Scientist: The target is a bacterial DUF4258 domain-containing protein: MAPATISQFRHLIRTLNYVVSTHAAEELEDDHLCILDLENIILTGQITARQRDPQTREVKCVVTGATLNGTAAEAVVKIGITGRLIVVTVYRC

The starting antibody Fv, numbered sequentially along each chain, is: VH: EVTLKESGPALVKPTQTLTLTCTFSGFSLSTYRTGVGWIRQPPGKALEWLANIYYDDTKYYNPSLKNRLTISKDTSKNQVVLTMTNMDPVDTATYYCARIAHGPFDVWGQGTMVTVSS VL: DIQMTQSPSSLSASVGDRVTITCLASEDIYNALAWYQQKPGKAPKLLIYAASSLLSGVPSRFSGSGSGTDYTLTISSLQPEDFATYYCQQYNDANYTFGGGTKVEIK

Predicted starting complex, target first:
Amino acid sequence: MAPATISQFRHLIRTLNYVVSTHAAEELEDDHLCILDLENIILTGQITARQRDPQTREVKCVVTGATLNGTAAEAVVKIGITGRLIVVTVYRC
Amino acid sequence: EVTLKESGPALVKPTQTLTLTCTFSGFSLSTYRTGVGWIRQPPGKALEWLANIYYDDTKYYNPSLKNRLTISKDTSKNQVVLTMTNMDPVDTATYYCARIAHGPFDVWGQGTMVTVSS
Amino acid sequence: DIQMTQSPSSLSASVGDRVTITCLASEDIYNALAWYQQKPGKAPKLLIYAASSLLSGVPSRFSGSGSGTDYTLTISSLQPEDFATYYCQQYNDANYTFGGGTKVEIK
Repeated sequence: MAPATISQFRHLIRTLNYVVSTHAAEELEDDHLCILDLENIILTGQITARQRDPQTREVKCVVTGATLNGTAAEAVVKIGITGRLIVVTVYRC
Repeated sequence: EVTLKESGPALVKPTQTLTLTCTFSGFSLSTYRTGVGWIRQPPGKALEWLANIYYDDTKYYNPSLKNRLTISKDTSKNQVVLTMTNMDPVDTATYYCARIAHGPFDVWGQGTMVTVSS
Repeated sequence: DIQMTQSPSSLSASVGDRVTITCLASEDIYNALAWYQQKPGKAPKLLIYAASSLLSGVPSRFSGSGSGTDYTLTISSLQPEDFATYYCQQYNDANYTFGGGTKVEIK
């Protein structure tokens, strides 16, 4: 299996093939961030960490990037079974 | 300054349950994408990973031990607790807790020696 | 689960020697590899993460290299304080595994 790449994540964001989890949506609201801030984190970011779940074999990646106003932020993402990007958590740094 | 300290009994009898507490300061599981793990080392032997717990309560266990281990946290007390059932003399080891920083263990406690003997 | 095979299990070297320790993973670990130093009676200390990134405060004579399944820790000029046991550890899989350790003894 080829590893997940930042180019793949950016493609999924640009094509609107992503889902924001309930937890990530609550974190956006709590931090006063909008969906465009989340998209910008992925579009400006780089994968800074990755880890595989031993049972499901799912790979989660941490993308470190910036909100629209330039604040450093991270998003934790994975590729779902349908091939869409799932945003698991998001937070400012 | 980040510190972690292990506490628990120094001596446990075979078949008993071991409970170890990791108390830490200088960071919180509630505000960081971080975790705490447990590692043991039998005298003169290699390090063995036991379990990790993360801020979001995600848990992972060494597969060879997972039916004997339970890890939990109390974020308000800055504590992580490891429970290991059915202790045996082969489980005699120094037990460490350590902070997980995006993968590796970047800060370790001093360790606590646990002897399992009749 | 990912097995980590570390070699040699022990070595003896003189101060000033170049020392190389290897770690082989049973599958690709995508540079998710750490190196630890442990001195007798002490807790391990992180030296290197992400295969090659030196932790702040670690002497520059330590370096890490490798990719895929093959990883190496190098001490360019061994010092007396480097007498220790060294461990590799993968964190690509959330079920972590350590190598068996390499004891470095000074002649």

All structures and binding effects here are computed, and would need confirming by experiment.

Suppose heavy-chain arginine 33 to glycine and light-chain tyrosine 30 to aspartate are introduced together. What happens to binding?

Colleague: It probably weakens greatly. In the starting design, heavy-chain Arg33 rests against target Tyr91, and light-chain Tyr30 against target Pro3 and Arg50. The variant has no reliable predicted placement, and neither substitution can be blamed alone.

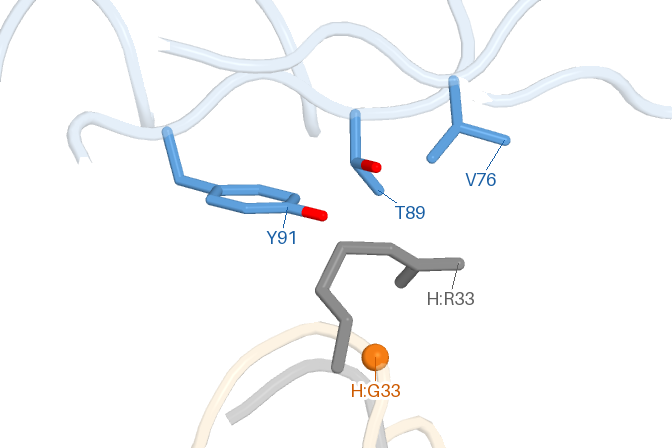
Heavy-chain arginine 33 to glycine, overlaid on the earlier pose near target Val76, Thr89 and Tyr91, with the old side chain gray, the new orange and the target blue. The close-ups each come from a single predicted structure, whose polar contacts are dashed; the text follows the consensus of the predictions, so the two can differ.

Scientist: Does heavy-chain tyrosine 54 to histidine improve the starting design's binding?

Colleague: Yes, it is predicted to, making this the best design so far. Heavy-chain Tyr54 only grazes target Gln51, and the histidine makes no lasting contact, so the contacts don't explain the gain.

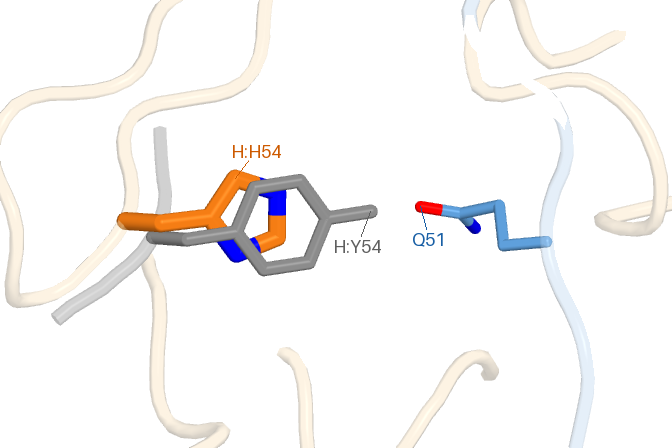
Heavy-chain tyrosine 54 to histidine, near target Gln51.

Scientist: Keeping that histidine, can you tell me whether heavy-chain arginine 33 to glycine with light-chain asparagine 95 to leucine damages the interface?

Colleague: Yes, binding likely suffers badly. In the best design so far, heavy-chain Arg33 touches target Val62 and Tyr91 and forms a salt bridge with target Glu74, while light-chain Asn95 lies against target Pro54. The altered complex is too uncertain to show what replaces those contacts.

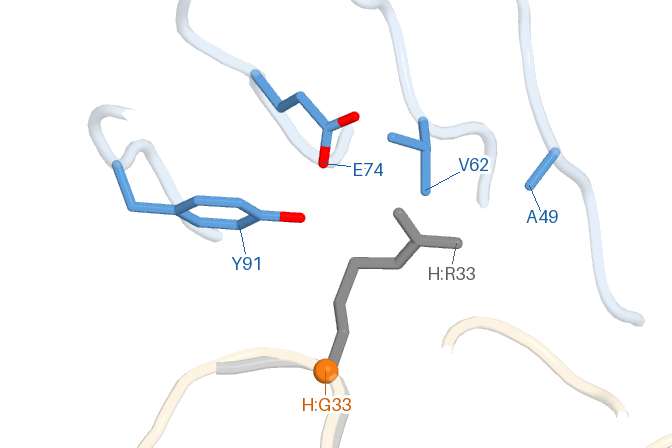
Heavy-chain arginine 33 to glycine, overlaid on the earlier pose near target Val62, Glu74 and Tyr91.

Scientist: What would light-chain tyrosine 91 to asparagine and alanine 94 to glycine do?

Colleague: Binding would probably fall sharply. Both original residues hydrogen-bond through backbone, light-chain Tyr91 with target Gln51 and light-chain Ala94 with target Arg52. The alanine also touches target Gln51. No dependable pose emerges afterward. Glycine's flexibility might loosen this loop, CDR-L3, but its effect isn't isolated.

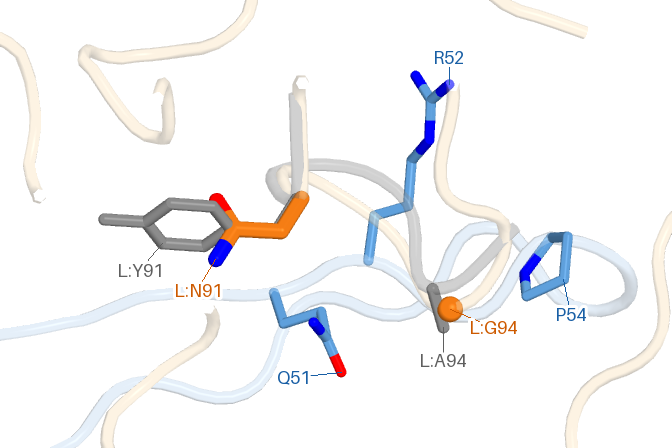
Light-chain tyrosine 91 to asparagine and alanine 94 to glycine, overlaid on the earlier pose near target Gln51, Arg52 and Pro54.

Scientist: Does light-chain aspartate 93 to glutamine improve binding?

Colleague: No, predicted binding is far worse. Light-chain Asp93 sits against target Arg52 and Pro54, forming a salt bridge with the arginine. Neutral glutamine cannot pair charges, which may explain the loss, though its own contacts are unresolved.

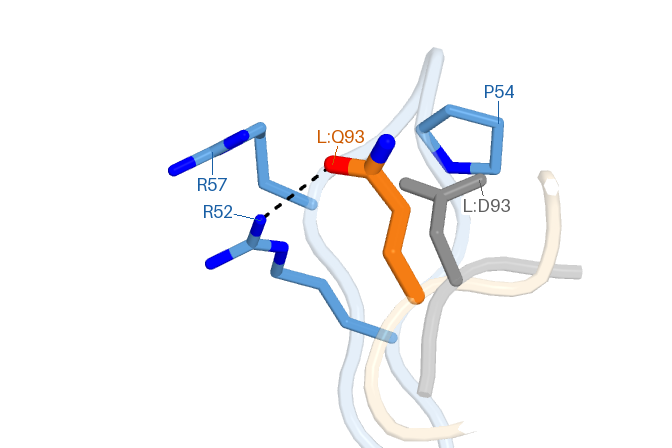
Light-chain aspartate 93 to glutamine, near target Arg52, Pro54 and Arg57.

Scientist: Can you tell me whether heavy-chain arginine 33 to glycine alone damages the interface?

Colleague: No, binding likely holds, though without a gain the arginine stays. Glycine gives up the contacts with target Val62, Glu74 and Tyr91, so they seem dispensable. The earlier paired losses therefore probably involve the accompanying light-chain substitutions.

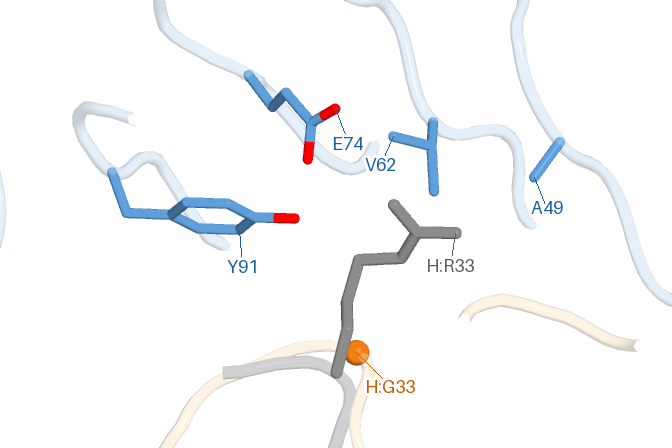
Heavy-chain arginine 33 to glycine, near target Val62, Glu74 and Tyr91.

Scientist: Suppose light-chain asparagine 92 to glutamine is introduced. What happens?

Colleague: Probably little change at all, and it isn't kept. Either residue makes a backbone-to-backbone hydrogen bond with target Arg52, and the longer amide side chain adds no steady contact.

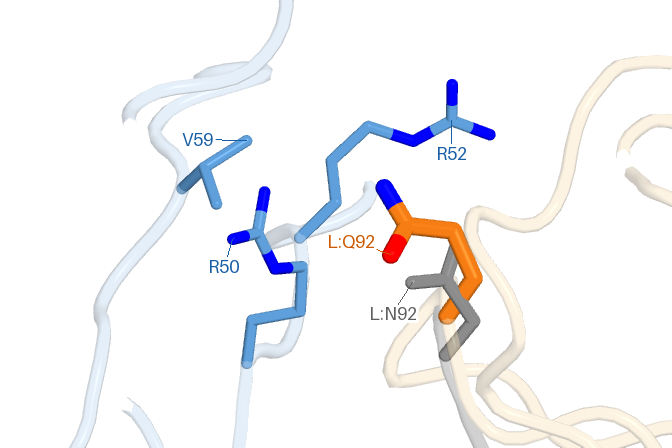
Light-chain asparagine 92 to glutamine, near target Arg50, Arg52 and Val59.

Scientist: Does heavy-chain alanine 101 to valine with light-chain asparagine 92 to phenylalanine improve binding?

Colleague: Yes, in the predictions, and both carry forward. Light-chain Phe92 keeps the backbone bond and adds packing against target Arg50, Arg52 and Val59. An aromatic ring plausibly suits the valine and the arginines' long stems and flat, charged tips. Heavy-chain position 101 makes no steady contact before or after, but neighboring His102 now touches target Val62 and hydrogen-bonds to target Glu74. Either substitution could contribute.

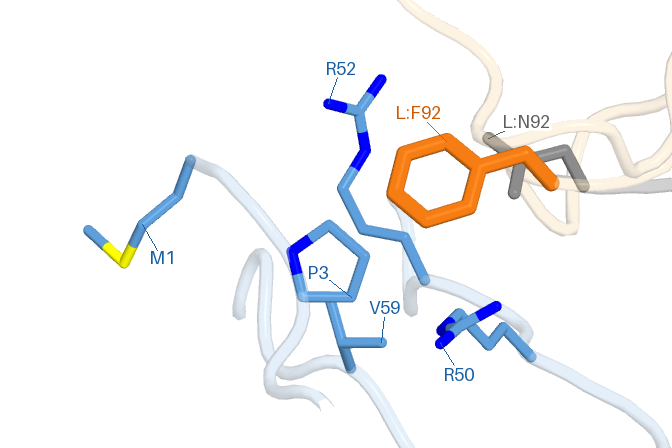
Light-chain asparagine 92 to phenylalanine, near target Arg50, Arg52 and Val59.

Scientist: On that design, does heavy-chain arginine 33 to glycine with light-chain alanine 32 to glutamine damage the interface?

Colleague: No, it likely benefits binding, and this becomes the best design so far. Light-chain Ala32 hardly reaches target Arg50, whereas the longer glutamine fits against target Ala49 and Arg50 and hydrogen-bonds to that arginine's backbone. Heavy-chain position 33 loses most of its contact with target Tyr91. The glutamine seems the likelier contributor, since glycine alone is neutral in an earlier design.

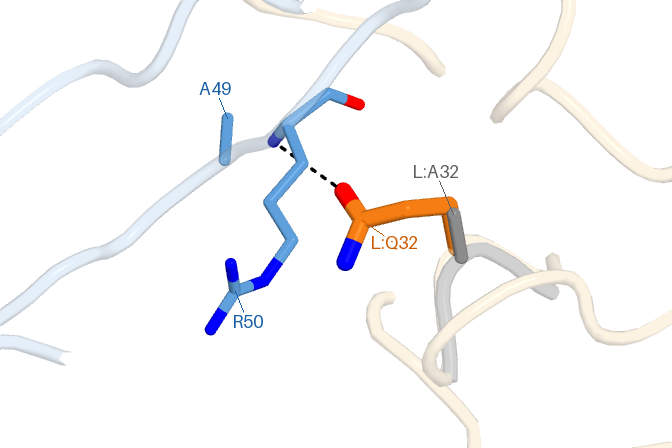
Light-chain alanine 32 to glutamine, near target Ala49 and Arg50.

Scientist: Suppose light-chain tyrosine 30 to histidine and phenylalanine 92 to arginine are added. What then?

Colleague: Binding probably becomes much weaker. Light-chain His30 still touches target Pro3. Light-chain Arg92 keeps the backbone bond but loses the ring's packing and puts positive charge beside target Arg52, suggesting repulsion. Elsewhere, heavy-chain His102 loses a hydrogen bond to target Tyr91, so the cause may be shared.

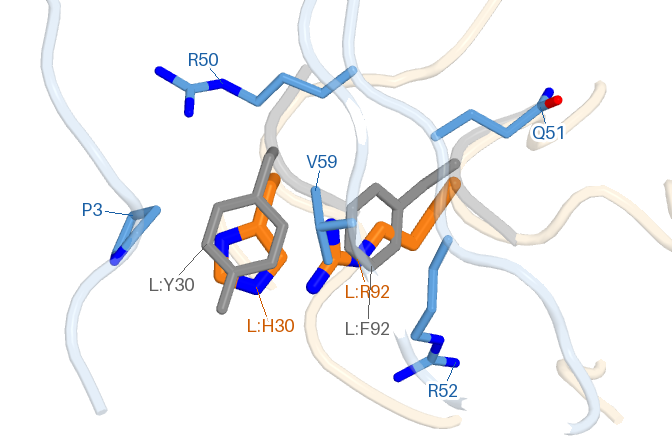
Light-chain tyrosine 30 to histidine and phenylalanine 92 to arginine, near target Pro3, Arg50, Arg52 and Val59.

Scientist: Does light-chain tyrosine 30 to aspartate with asparagine 95 to leucine improve on the best design so far?

Colleague: No, it makes modelled binding worse. Light-chain Asp30 trades contact with target Pro3 for a salt bridge to target Arg50, while light-chain Phe92 loses its packing against that arginine. Light-chain Leu95 touches target Pro54, as the asparagine does. The new salt bridge apparently doesn't repay what the pair costs.

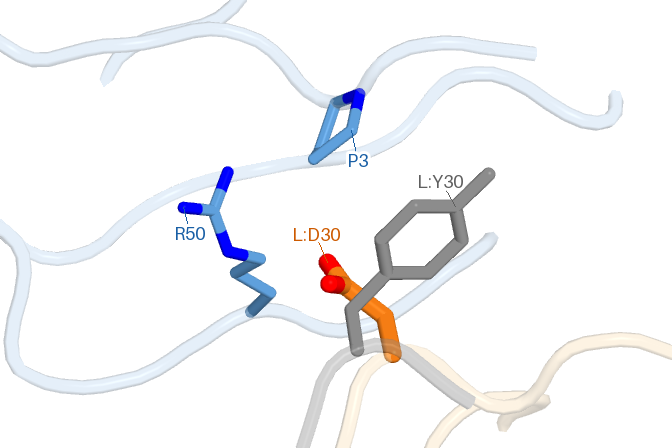
Light-chain tyrosine 30 to aspartate, near target Pro3 and Arg50.

Scientist: Can you tell me whether light-chain aspartate 93 to tryptophan damages the interface?

Colleague: Yes, binding likely suffers. Tryptophan still lies against target Arg52 and Pro54, but that arginine loses its salt bridges to both light-chain Asp93 and light-chain Glu27. Light-chain Tyr96 gains a hydrogen bond to target Gln51, yet neither this nor the added bulk seems to replace the charge.

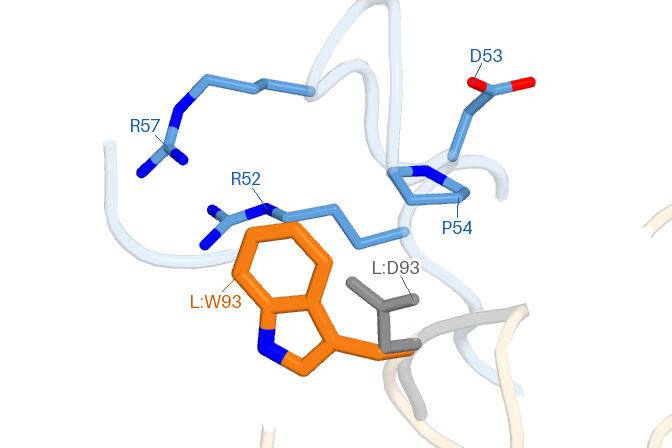
Light-chain aspartate 93 to tryptophan, near target Arg52, Asp53, Pro54 and Arg57.

Scientist: What would happen with heavy-chain tyrosine 55 to histidine and light-chain phenylalanine 92 to isoleucine?

Colleague: Binding would probably drop steeply, with no trustworthy placement on the target. Heavy-chain Tyr55 only brushes target Thr89, while light-chain Phe92 spans target Arg50, Arg52 and Val59. Branched isoleucine may fit there less well than a flat ring, though the pairing leaves that unproven.

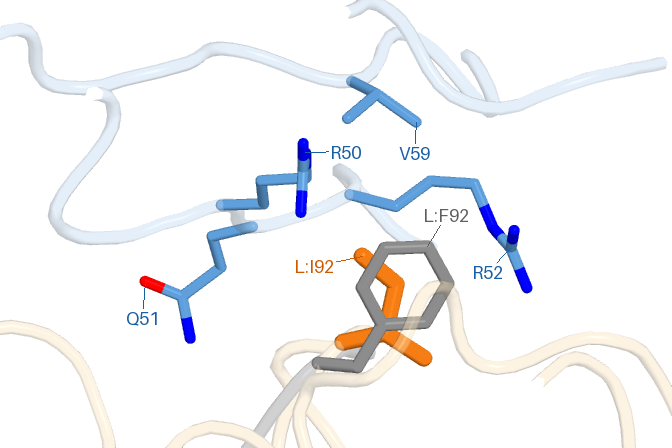
Light-chain phenylalanine 92 to isoleucine, near target Arg50, Arg52 and Val59.

Scientist: Does light-chain glutamine 32 to leucine improve binding?

Colleague: No, binding is expected to weaken. Leucine still touches target Arg50, but it cannot hydrogen-bond to that backbone and loses contact with target Ala49. Heavy-chain His102 also loses its bond to target Tyr91. The position seems to need a polar tip as well as reach.

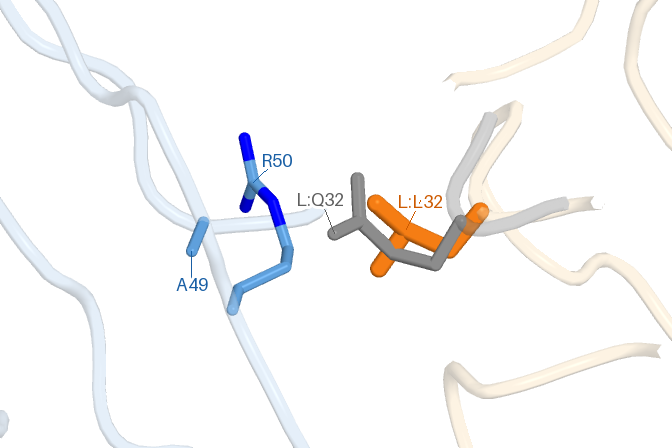
Light-chain glutamine 32 to leucine, near target Ala49 and Arg50.

Scientist: Would light-chain alanine 94 to tyrosine with tyrosine 96 to arginine damage the interface?

Colleague: Yes, binding likely suffers severely. Light-chain Ala94 sits close against target Gln51 and Arg52, while light-chain Tyr96 just skims that glutamine. Crowding from the new tyrosine or extra positive charge near the target's arginines could be responsible, but the predicted complex is too uncertain to say.

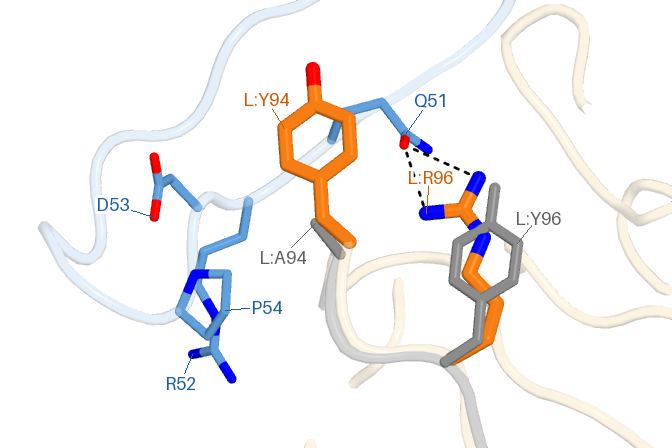
Light-chain alanine 94 to tyrosine and tyrosine 96 to arginine, near target Gln51, Arg52, Asp53 and Pro54.

Scientist: Suppose light-chain aspartate 93 to serine and alanine 94 to glycine are introduced. What happens?

Colleague: Binding probably weakens. Light-chain Ser93 loses the salt bridge to target Arg52 and makes only glancing contacts. Light-chain Gly94 keeps its backbone bond but no longer rests on target Gln51. Either loss could matter.

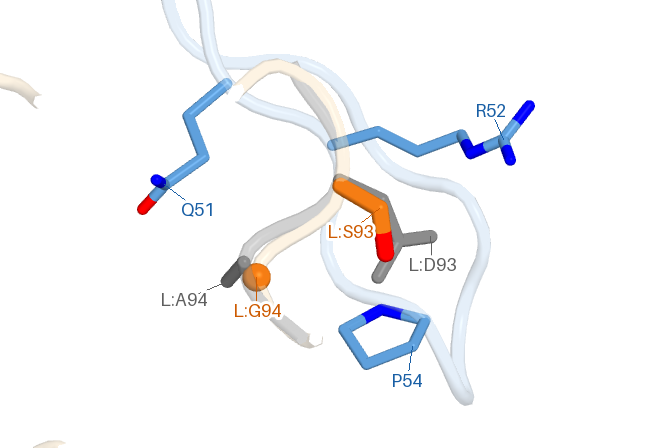
Light-chain aspartate 93 to serine and alanine 94 to glycine, near target Gln51, Arg52 and Pro54.

Scientist: Which design is best overall?

Colleague: The one carrying heavy-chain Gly33, His54 and Val101 with light-chain Gln32 and Phe92. Its interface is confidently modelled, and it is predicted to bind far better than the start: VH: EVTLKESGPALVKPTQTLTLTCTFSGFSLSTYGTGVGWIRQPPGKALEWLANIHYDDTKYYNPSLKNRLTISKDTSKNQVVLTMTNMDPVDTATYYCARIVHGPFDVWGQGTMVTVSS VL: DIQMTQSPSSLSASVGDRVTITCLASEDIYNQLAWYQQKPGKAPKLLIYAASSLLSGVPSRFSGSGSGTDYTLTISSLQPEDFATYYCQQYFDANYTFGGGTKVEIK

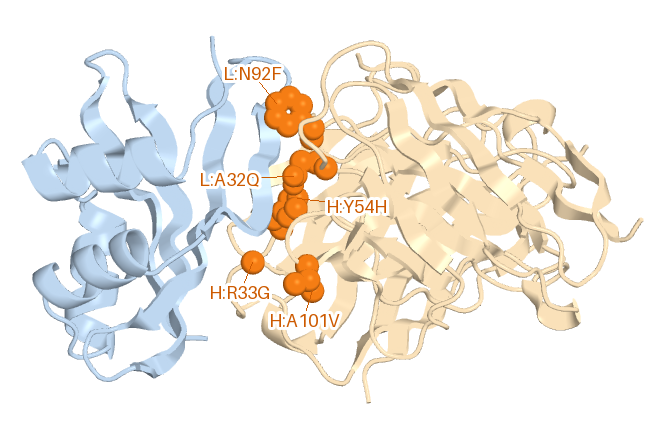
The whole final complex, with the target pale blue, the binder pale orange and side chains that differ from the start as orange spheres.

Scientist: What does this target want from a binder?

Colleague: The predictions favor light-chain loops that grip the target from Ala49 to Pro54, mostly a strand. On the light chain, that means hydrogen-bonding glutamine at 32, an aromatic ring at 92, negative charge at 93 and probably a small alanine at 94, with the backbones of 92 and 94 bonded to target Arg52. Light-chain Glu27, Tyr30, Tyr91 and Asn95 add supporting contacts. Heavy-chain His102 hydrogen-bonds to target Glu74 and Tyr91, and heavy-chain Tyr32 to target Glu27, while heavy-chain Arg33 appears unnecessary.

On the light chain, the predictions disfavor leucine at 32 and removing the charge at 93. From paired substitutions only, they also argue against arginine or isoleucine at 92, glycine or tyrosine at 94, and replacing Tyr30 or Asn95.